Side-chain changes in a minibinder against ribosomal protein S10

An aspartate, set on a helix among hydrophobic side chains, marked the binding site on ribosomal protein S10 from an unclassified Nitzschia. A helical minibinder of 73 residues was modelled against it. Nothing was assayed; all structures and effects on binding were model predictions.

Target sequence: MEEIIVNRVRVRIESYNHRSLNFAQKYIINTLKISSKILFINLISLPMTKKIYCVLRSPHVDKDSREHFEIRTHKRILDIYYNSKFNIVNFFDFINLNLSPEIFFRVIAI

Starting binder: PIIIKALLSLIRIIRRIIREKRKTSKEEWNKIIITLYFDWQQRLRKKGIPKTIIRILTRILRRIIEIIAKILQ

Here is the predicted structure of the unmutated complex.
């Protein structure tokens, strides 16, 4: 992996739990700042997405007894610019082991 | 068993990495490989493969990627 050099990555993190997402975001940023090889970090908050489920509660009385459930997905993007000496792969391998299972992340090299 | 599924996934990503090297420039291949590497780890995690097995397979894949980057153009 030492021959694979990329100077910019975009990290997309998503979670159903807003508090867990905030914690993971802070954890990633704070861990990055320990290294002096990070040039800058750009944080972009994306609009939340919803998925709505309609469930019939009362099969006999089918009027307005229906219930709606919604699942919210909170999304953030971190753009990380770093010195070519920084090993981003080792960093995210470490982070991937320590993140909560509720956090879905995708690392995209730009 | 779970180990066999993990090994098949490893073989598939290695084949994908080699295929992409034929199609793309060195700089673009570097970007694609980083993306595929982490997507592969997430797929294994979603399949329920234990972290210890993922770690072992990751070390193997990293070594193979280094070889591909140096030897295969």
């Amino acid at each position: 992996m030492e021959e694979i050099i990329v100077n910019r990555v975009r990290v997309r993190i998503e979670s159903y739990n807003h508090r867990s997402l905030n914690f993971a975001q802070k954890y990633i940023i704070n861990t990055l700042k320990i290294s002096s090889k990070i040039l800058f970090i750009n944080l972009i908050s994306l609009p939340m997405t919803k998925k709505i489920y309609c469930v019939l509660r009362s099969p006999h009385v089918d009027k307005d007894s229906r219930e709606h459930f919604e699942i919210r997905t909170h999304k953030r993007i971190l753009d990380i610019y770093y010195n070519s000496k920084f090993n981003i792969v080792n960093f995210f391998d470490f982070i991937n082991l320590n993140l909560s299972p509720e956090i879905f992340f995708r690392v995209i090299a730009i | 068993p779970i180990i066999i599924k993990a090994l098949l996934s490893l073989i598939r990503i290695i084949r994908r990495i080699i295929r992409e090297k034929r199609k793309t420039s060195k700089e673009e291949w570097n970007k694609i490989i980083i993306t595929l590497y982490f997507d592969w780890q997430q797929r294994l995690r979603k399949k329920g493969i234990p972290k210890t097995i993922i770690r072992i397979l990751t070390r193997i894949l990293r070594r193979i990627i280094e070889i591909i980057a140096k030897i295969l153009q």

The binder's second helix supplied most of the interface, with support from its third. Each design below altered binder residues and was compared with the working design, the best found up to that point.

1. With Q42Y and K70I, the binder was predicted to bind more strongly. On the second helix, Gln42 had hydrogen-bonded to target Asn96; Tyr42 instead bonded to target Glu14 and lay against Phe104 and Arg106. Its broad ring and polar tip plausibly suited this mixed surface, although K70I, which removed a salt bridge to target Glu3, was not tested separately. Both changes entered the working design.

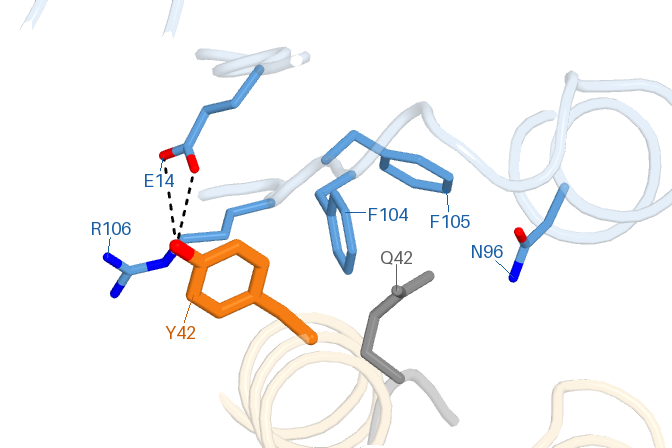
Q42Y near target Glu14, Phe104 and Arg106, with the old side chain gray, the new one orange and target residues blue. Only one of the repeated predictions is pictured each time, with dashes for its possible hydrogen bonds; the text goes by what most predictions agree on, which may be fewer bonds.

2. For predicted binding, T24Y and N30K were harmful. Neither loop position 24 nor second-helix position 30 touched the target steadily before or after, so contacts did not explain the decline.

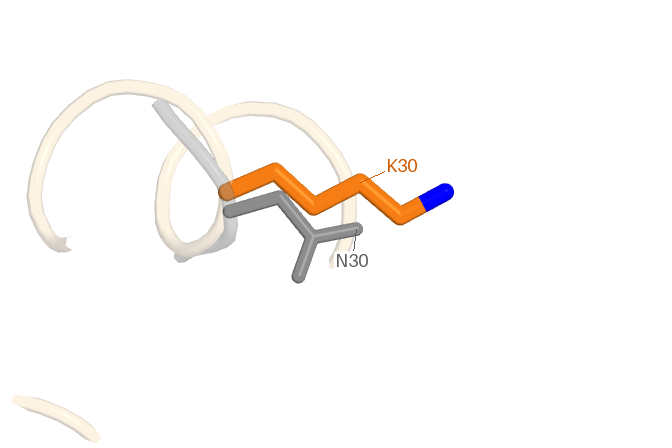
N30K, with no target residue close enough to draw.

3. Computed binding strength for the Y37L, Q41M and R55V variant was far lower, and no reliable complex emerged. Tyr37 had covered target Val89 and hydrogen-bonded to Asp93, a bond leucine cannot make. Gln41 had only grazed the target, while third-helix Arg55 had rested against target Leu97.

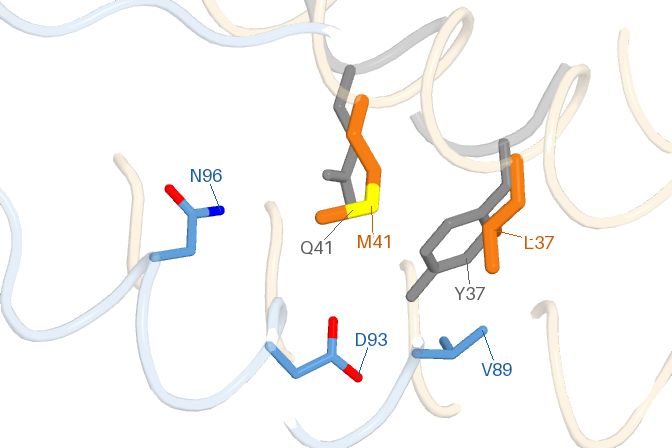
Y37L and Q41M near target Val89, Asp93 and Asn96.

4. Carrying F38M, D39N, K46G and K51R, the modelled complex appeared far less stable, and its arrangement was uncertain. Phe38 had nestled among target Val89, Phe92, Phe105 and Val107, and Lys51 had bonded to the target backbone. Asp39 and Lys46 had formed salt bridges with target Arg106 and Glu14, respectively, which neutral replacements could not preserve.

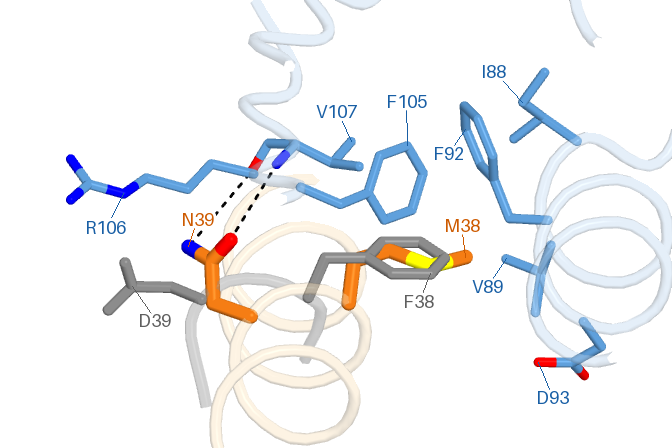
F38M and D39N near target Phe92, Arg106 and Val107.

5. The F38T, Q41S and R55F form was predicted to grip the target far less tightly and could not be placed reliably. Threonine is small and polar, probably a poor substitute for Phe38 in its hydrophobic patch, though the other changes may have contributed.

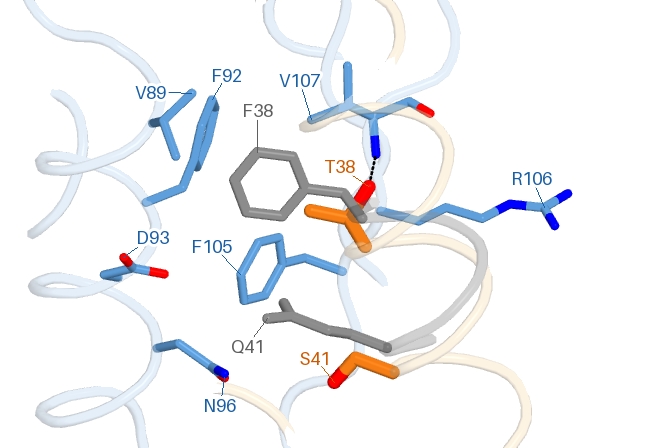
F38T and Q41S near target Phe92, Asp93 and Asn96.

6. When K31Y, K46H and R62K were made, expected binding was poorer. On the second helix, Tyr31 still touched target Ala109 but lost the packing and backbone bond that Lys31 had made with Ile110. His46 stayed against target Phe104 without the Glu14 salt bridge, while third-helix Lys62 preserved the bridge to target Asp93. The lost polar contacts were a plausible cause.

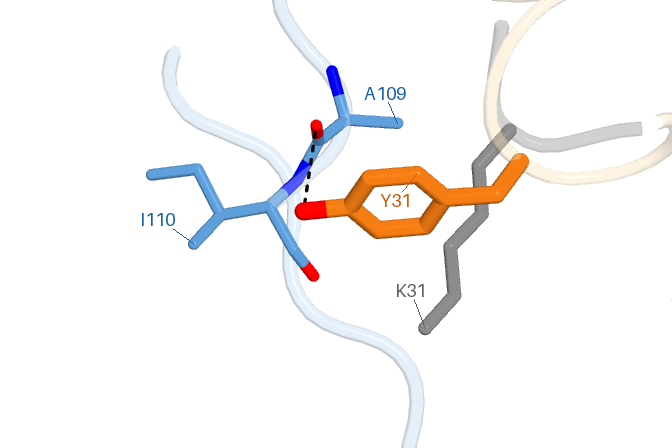
K31Y near target Ala109 and Ile110.

7. Changed by I3R, K5R, L7I and K21R, the binder was predicted to bind more strongly. These first-helix positions had no lasting target contact in either form, leaving the gain unexplained. All were carried into the working design.

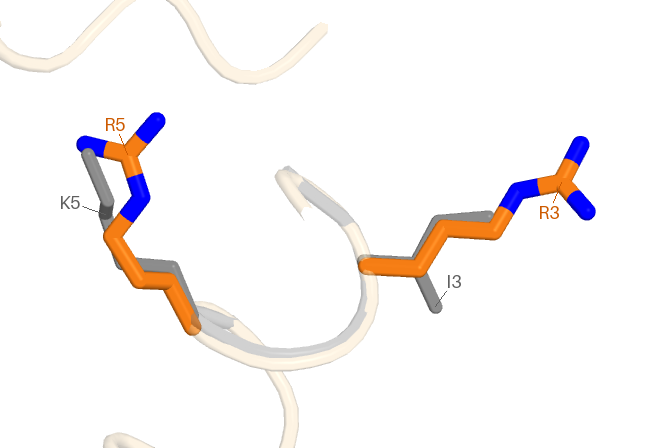
I3R and K5R, with no target residue near enough to show.

8. For modelled binding, Q41R, Y42Q and R55G were very harmful, leaving no dependable complex. Restoring Gln42 removed the ring that had lain against target Phe104. Glycine also stripped away the side chain beside target Leu97 and may have loosened the binder's third helix.

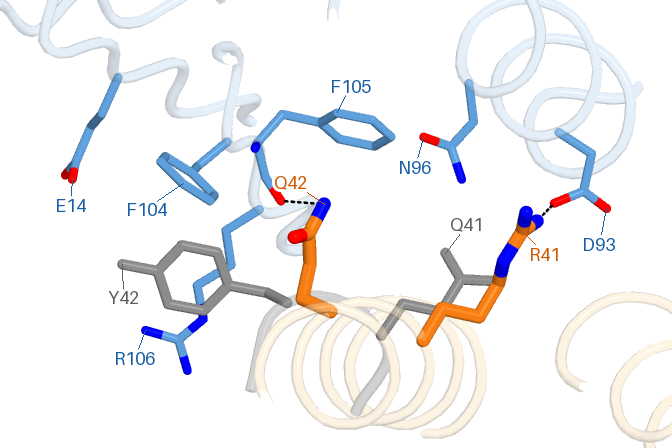
Y42Q and Q41R near target Glu14, Asn96 and Phe104.

9. Predicted binding strength for the K31Y, I34Y and D39Q variant was far lower, with no trustworthy placement. Ile34 had fitted against target Val89 and Ala109, where tyrosine may have been too bulky. The changes also removed the lysine that reached target Ile110 and the charge that paired with Arg106.

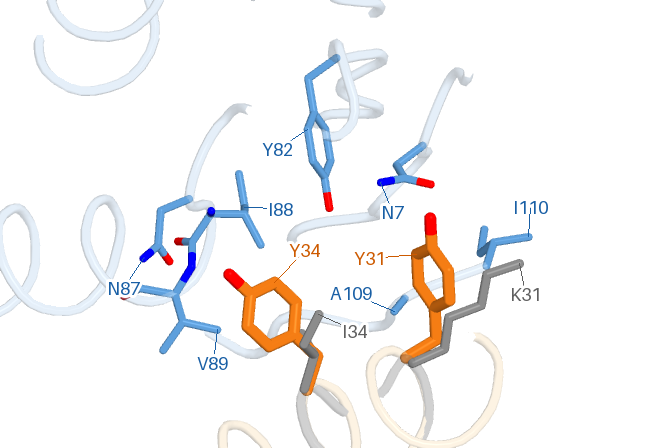
I34Y and K31Y, laid onto the earlier design's pose, near target Val89, Ala109 and Ile110.

10. Carrying Y37V, Y42F and R62L, the predicted complex appeared far less stable and was poorly defined. Each change removed a polar group facing a target acid: the Tyr37 hydroxyl and Arg62 charge at Asp93, and the Tyr42 hydroxyl at Glu14. Hydrophobic replacements probably left those carboxylates short of partners.

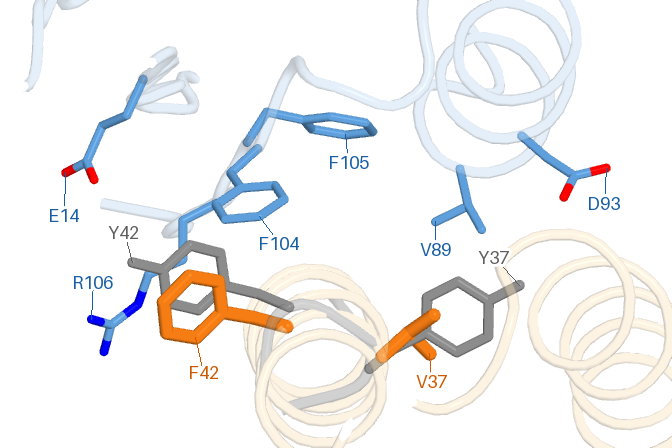
Y42F and Y37V near target Glu14, Val89 and Asp93.

11. The P1S, I2R and N30K form gripped the target more tightly in the prediction. Neither the N-terminal positions nor position 30 held a steady contact, so the interface offered no explanation. N30K had also appeared in design 2, with the opposite outcome, and its own effect remained unknown. All three changes joined the working design.

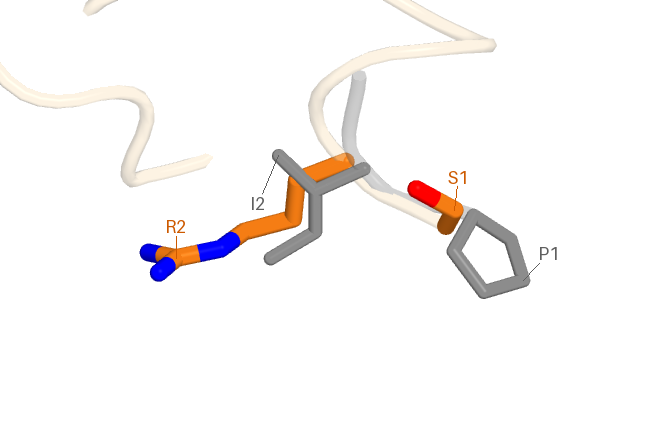
P1S and I2R, with no target residue within drawing range.

12. With F38E, Y42K, K46R and R55A, binding was expected to be far poorer, and no convincing complex formed. Both rings gave way to charged side chains. Burying glutamate in the hydrophobic patch that had held Phe38 would probably be especially costly.

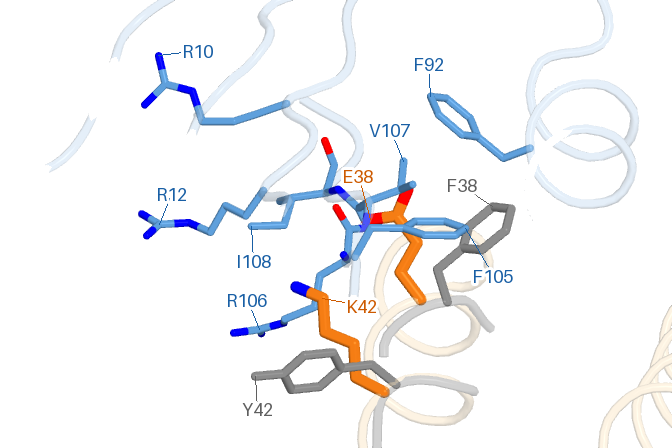
F38E and Y42K, overlaid on the earlier design's pose, near target Phe92, Arg106 and Val107.

13. Changed by R45E and R62H, the binder was predicted to bind far less strongly. Second-helix Arg45 had bonded to the backbone of target Pro101 and Ile103; Glu45, unable to donate such bonds, turned to Asn96 while still touching Phe104. His62 hydrogen-bonded to target Asp93 but lost the salt bridge and the bond to Asn90. The bridge from Lys46 to target Glu14 also disappeared, suggesting a wider disturbance.

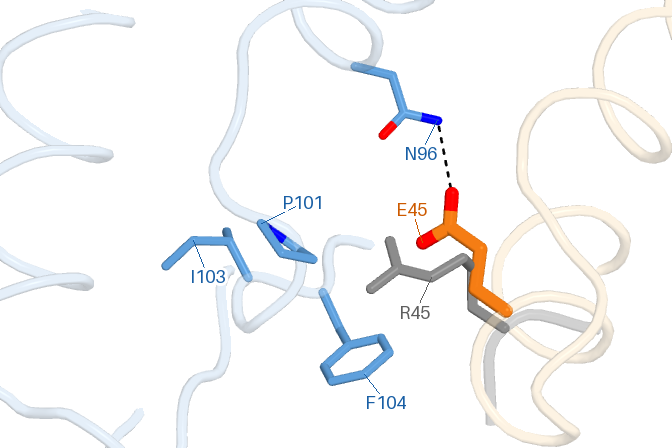
R45E near target Asn96, Pro101, Ile103 and Phe104.

14. For computed binding, K31H, Y37L, F38M and K46E were severely harmful, and the binder's position became uncertain. Two rings that had flanked target Val89 were gone, and a negative charge replaced the lysine paired with target Glu14, presumably exchanging attraction for repulsion.

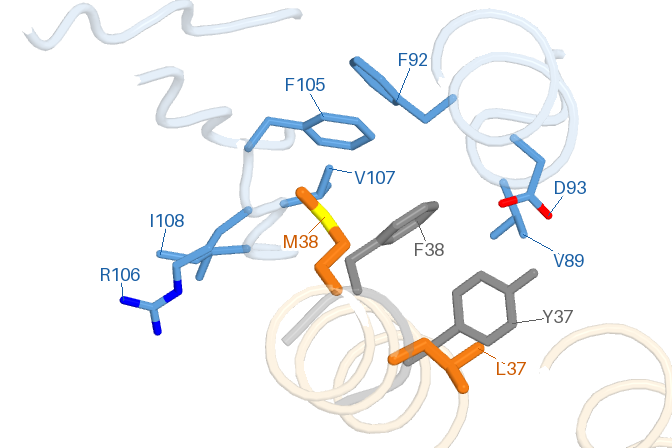
F38M and Y37L, set onto the earlier design's pose, near target Val89, Phe92 and Asp93.

15. Modelled binding strength for the I4T, R21K and Y42N variant was far lower. Asn42 bonded to the backbone of target Phe105 but lost tyrosine's contacts with Glu14, Phe104 and Arg106, and neighbouring Ile34, Phe38 and Arg45 each lost some contact. Positions 4 and 21 lay off the interface, making position 42 the likeliest cause, although not an isolated one.

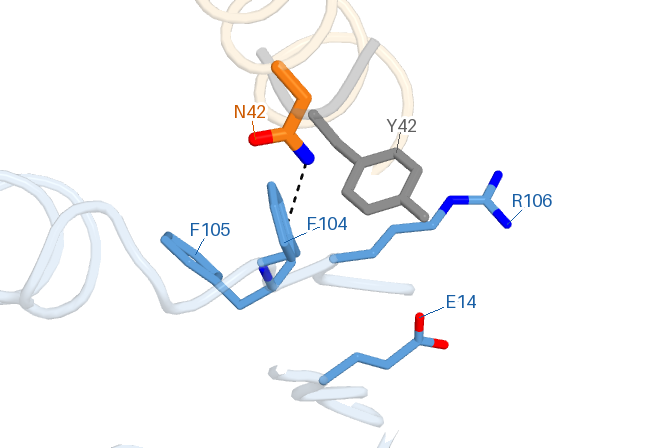
Y42N near target Glu14, Phe104, Phe105 and Arg106.

16. Carrying Y37L and R55F, the computed complex appeared less stable. Leu37 merely brushed target Val89 and lost the Asp93 bond, whereas Phe55 maintained contact with target Leu97. The bridge from Lys46 to target Glu14 also broke. The milder decline suggested that the other changes had added to the losses in designs 3, 5 and 14.

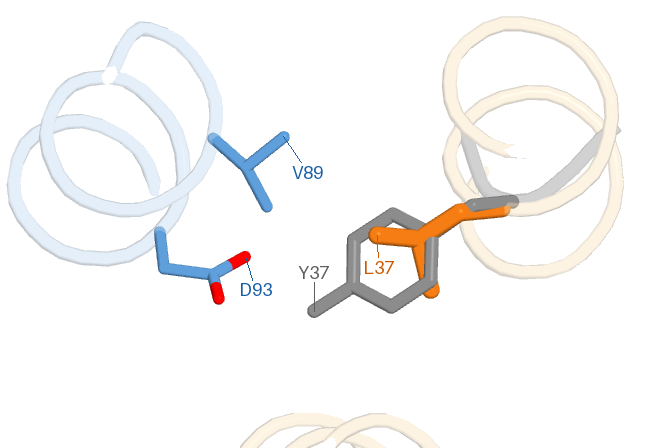
Y37L near target Val89 and Asp93.

17. The K31Y, Y42L and R62F form was predicted to grip far less tightly, with no credible docking arrangement. Leucine could not reproduce the Tyr42 bond to target Glu14, nor phenylalanine the Arg62 bridge to target Asp93. The lysine beside target Ile110 was again missing.

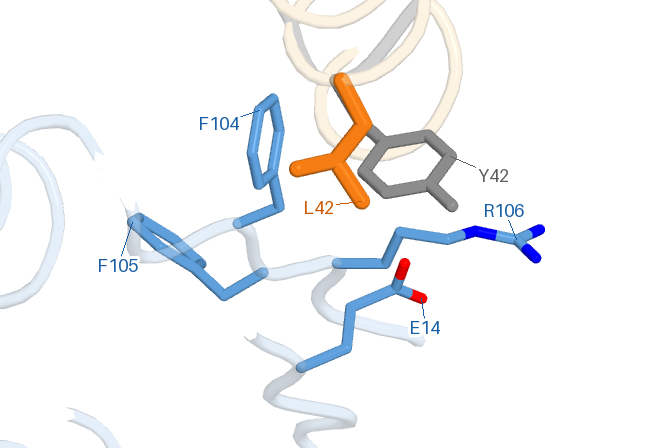
Y42L, superposed on the earlier design's pose, near target Glu14, Phe104 and Arg106.

18. When F38W, K46R and R62A were made, predicted binding was far poorer. Trp38 left target Val89 and spread toward Asp93 and Asn96, while Arg46 preserved the contacts with target Glu14 and Phe104. Ala62 no longer reached target Asn90 or Asp93. The lost salt bridge, the larger ring or both could have been responsible.

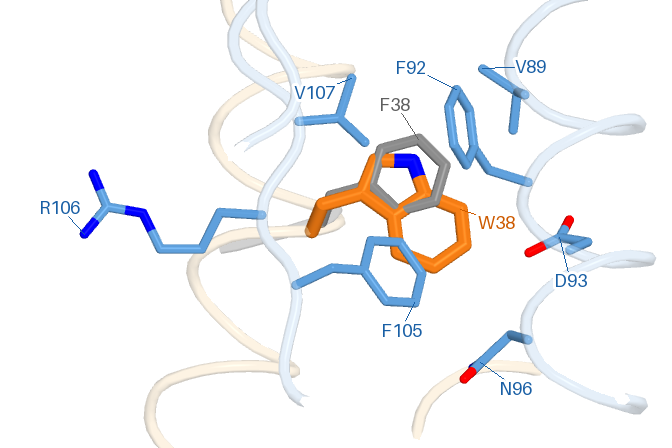
F38W near target Val89, Phe92, Asp93 and Val107.

Design 11 was the best overall, with a confidently modelled interface and far better predicted binding than the start. It carried P1S, I2R, I3R, K5R, L7I, K21R, N30K, Q42Y and K70I.

Final binder: SRRIRAILSLIRIIRRIIRERRKTSKEEWKKIIITLYFDWQYRLRKKGIPKTIIRILTRILRRIIEIIAIILQ

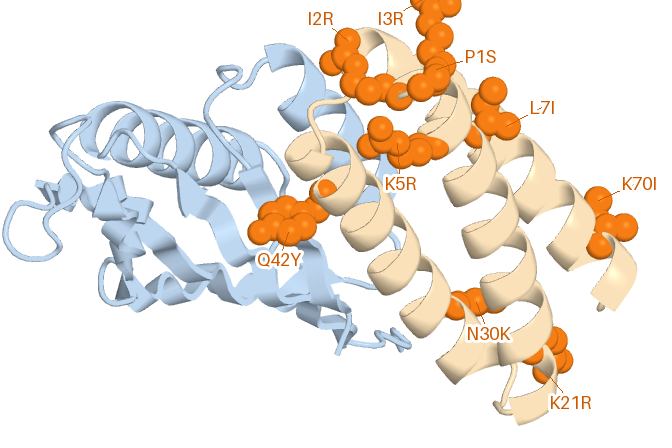
The final complex, with the target pale blue, the binder pale orange and side chains differing from the start as orange spheres.

Because changes always came in groups, preferences at single positions remained inferences. The predictions favored a hydrophobic core of Phe38 against target Val89, Phe92, Phe105 and Val107, with a compact Ile34 beside it. They favored tyrosines at binder positions 37 and 42, each combining ring packing with a hydrogen bond to a target acid, Asp93 or Glu14.

Around this core, they favored complementary charges: Arg62 for target Asp93, Lys46 for Glu14 and Asp39 for Arg106. Binder Lys31, Thr35, Arg45 and Lys51 supplied bonds to the target backbone, and Arg55 lay against target Leu97. The predictions argued against resizing or charging the side chain at 38, replacing either tyrosine, and neutralizing or reversing the charges at the rim.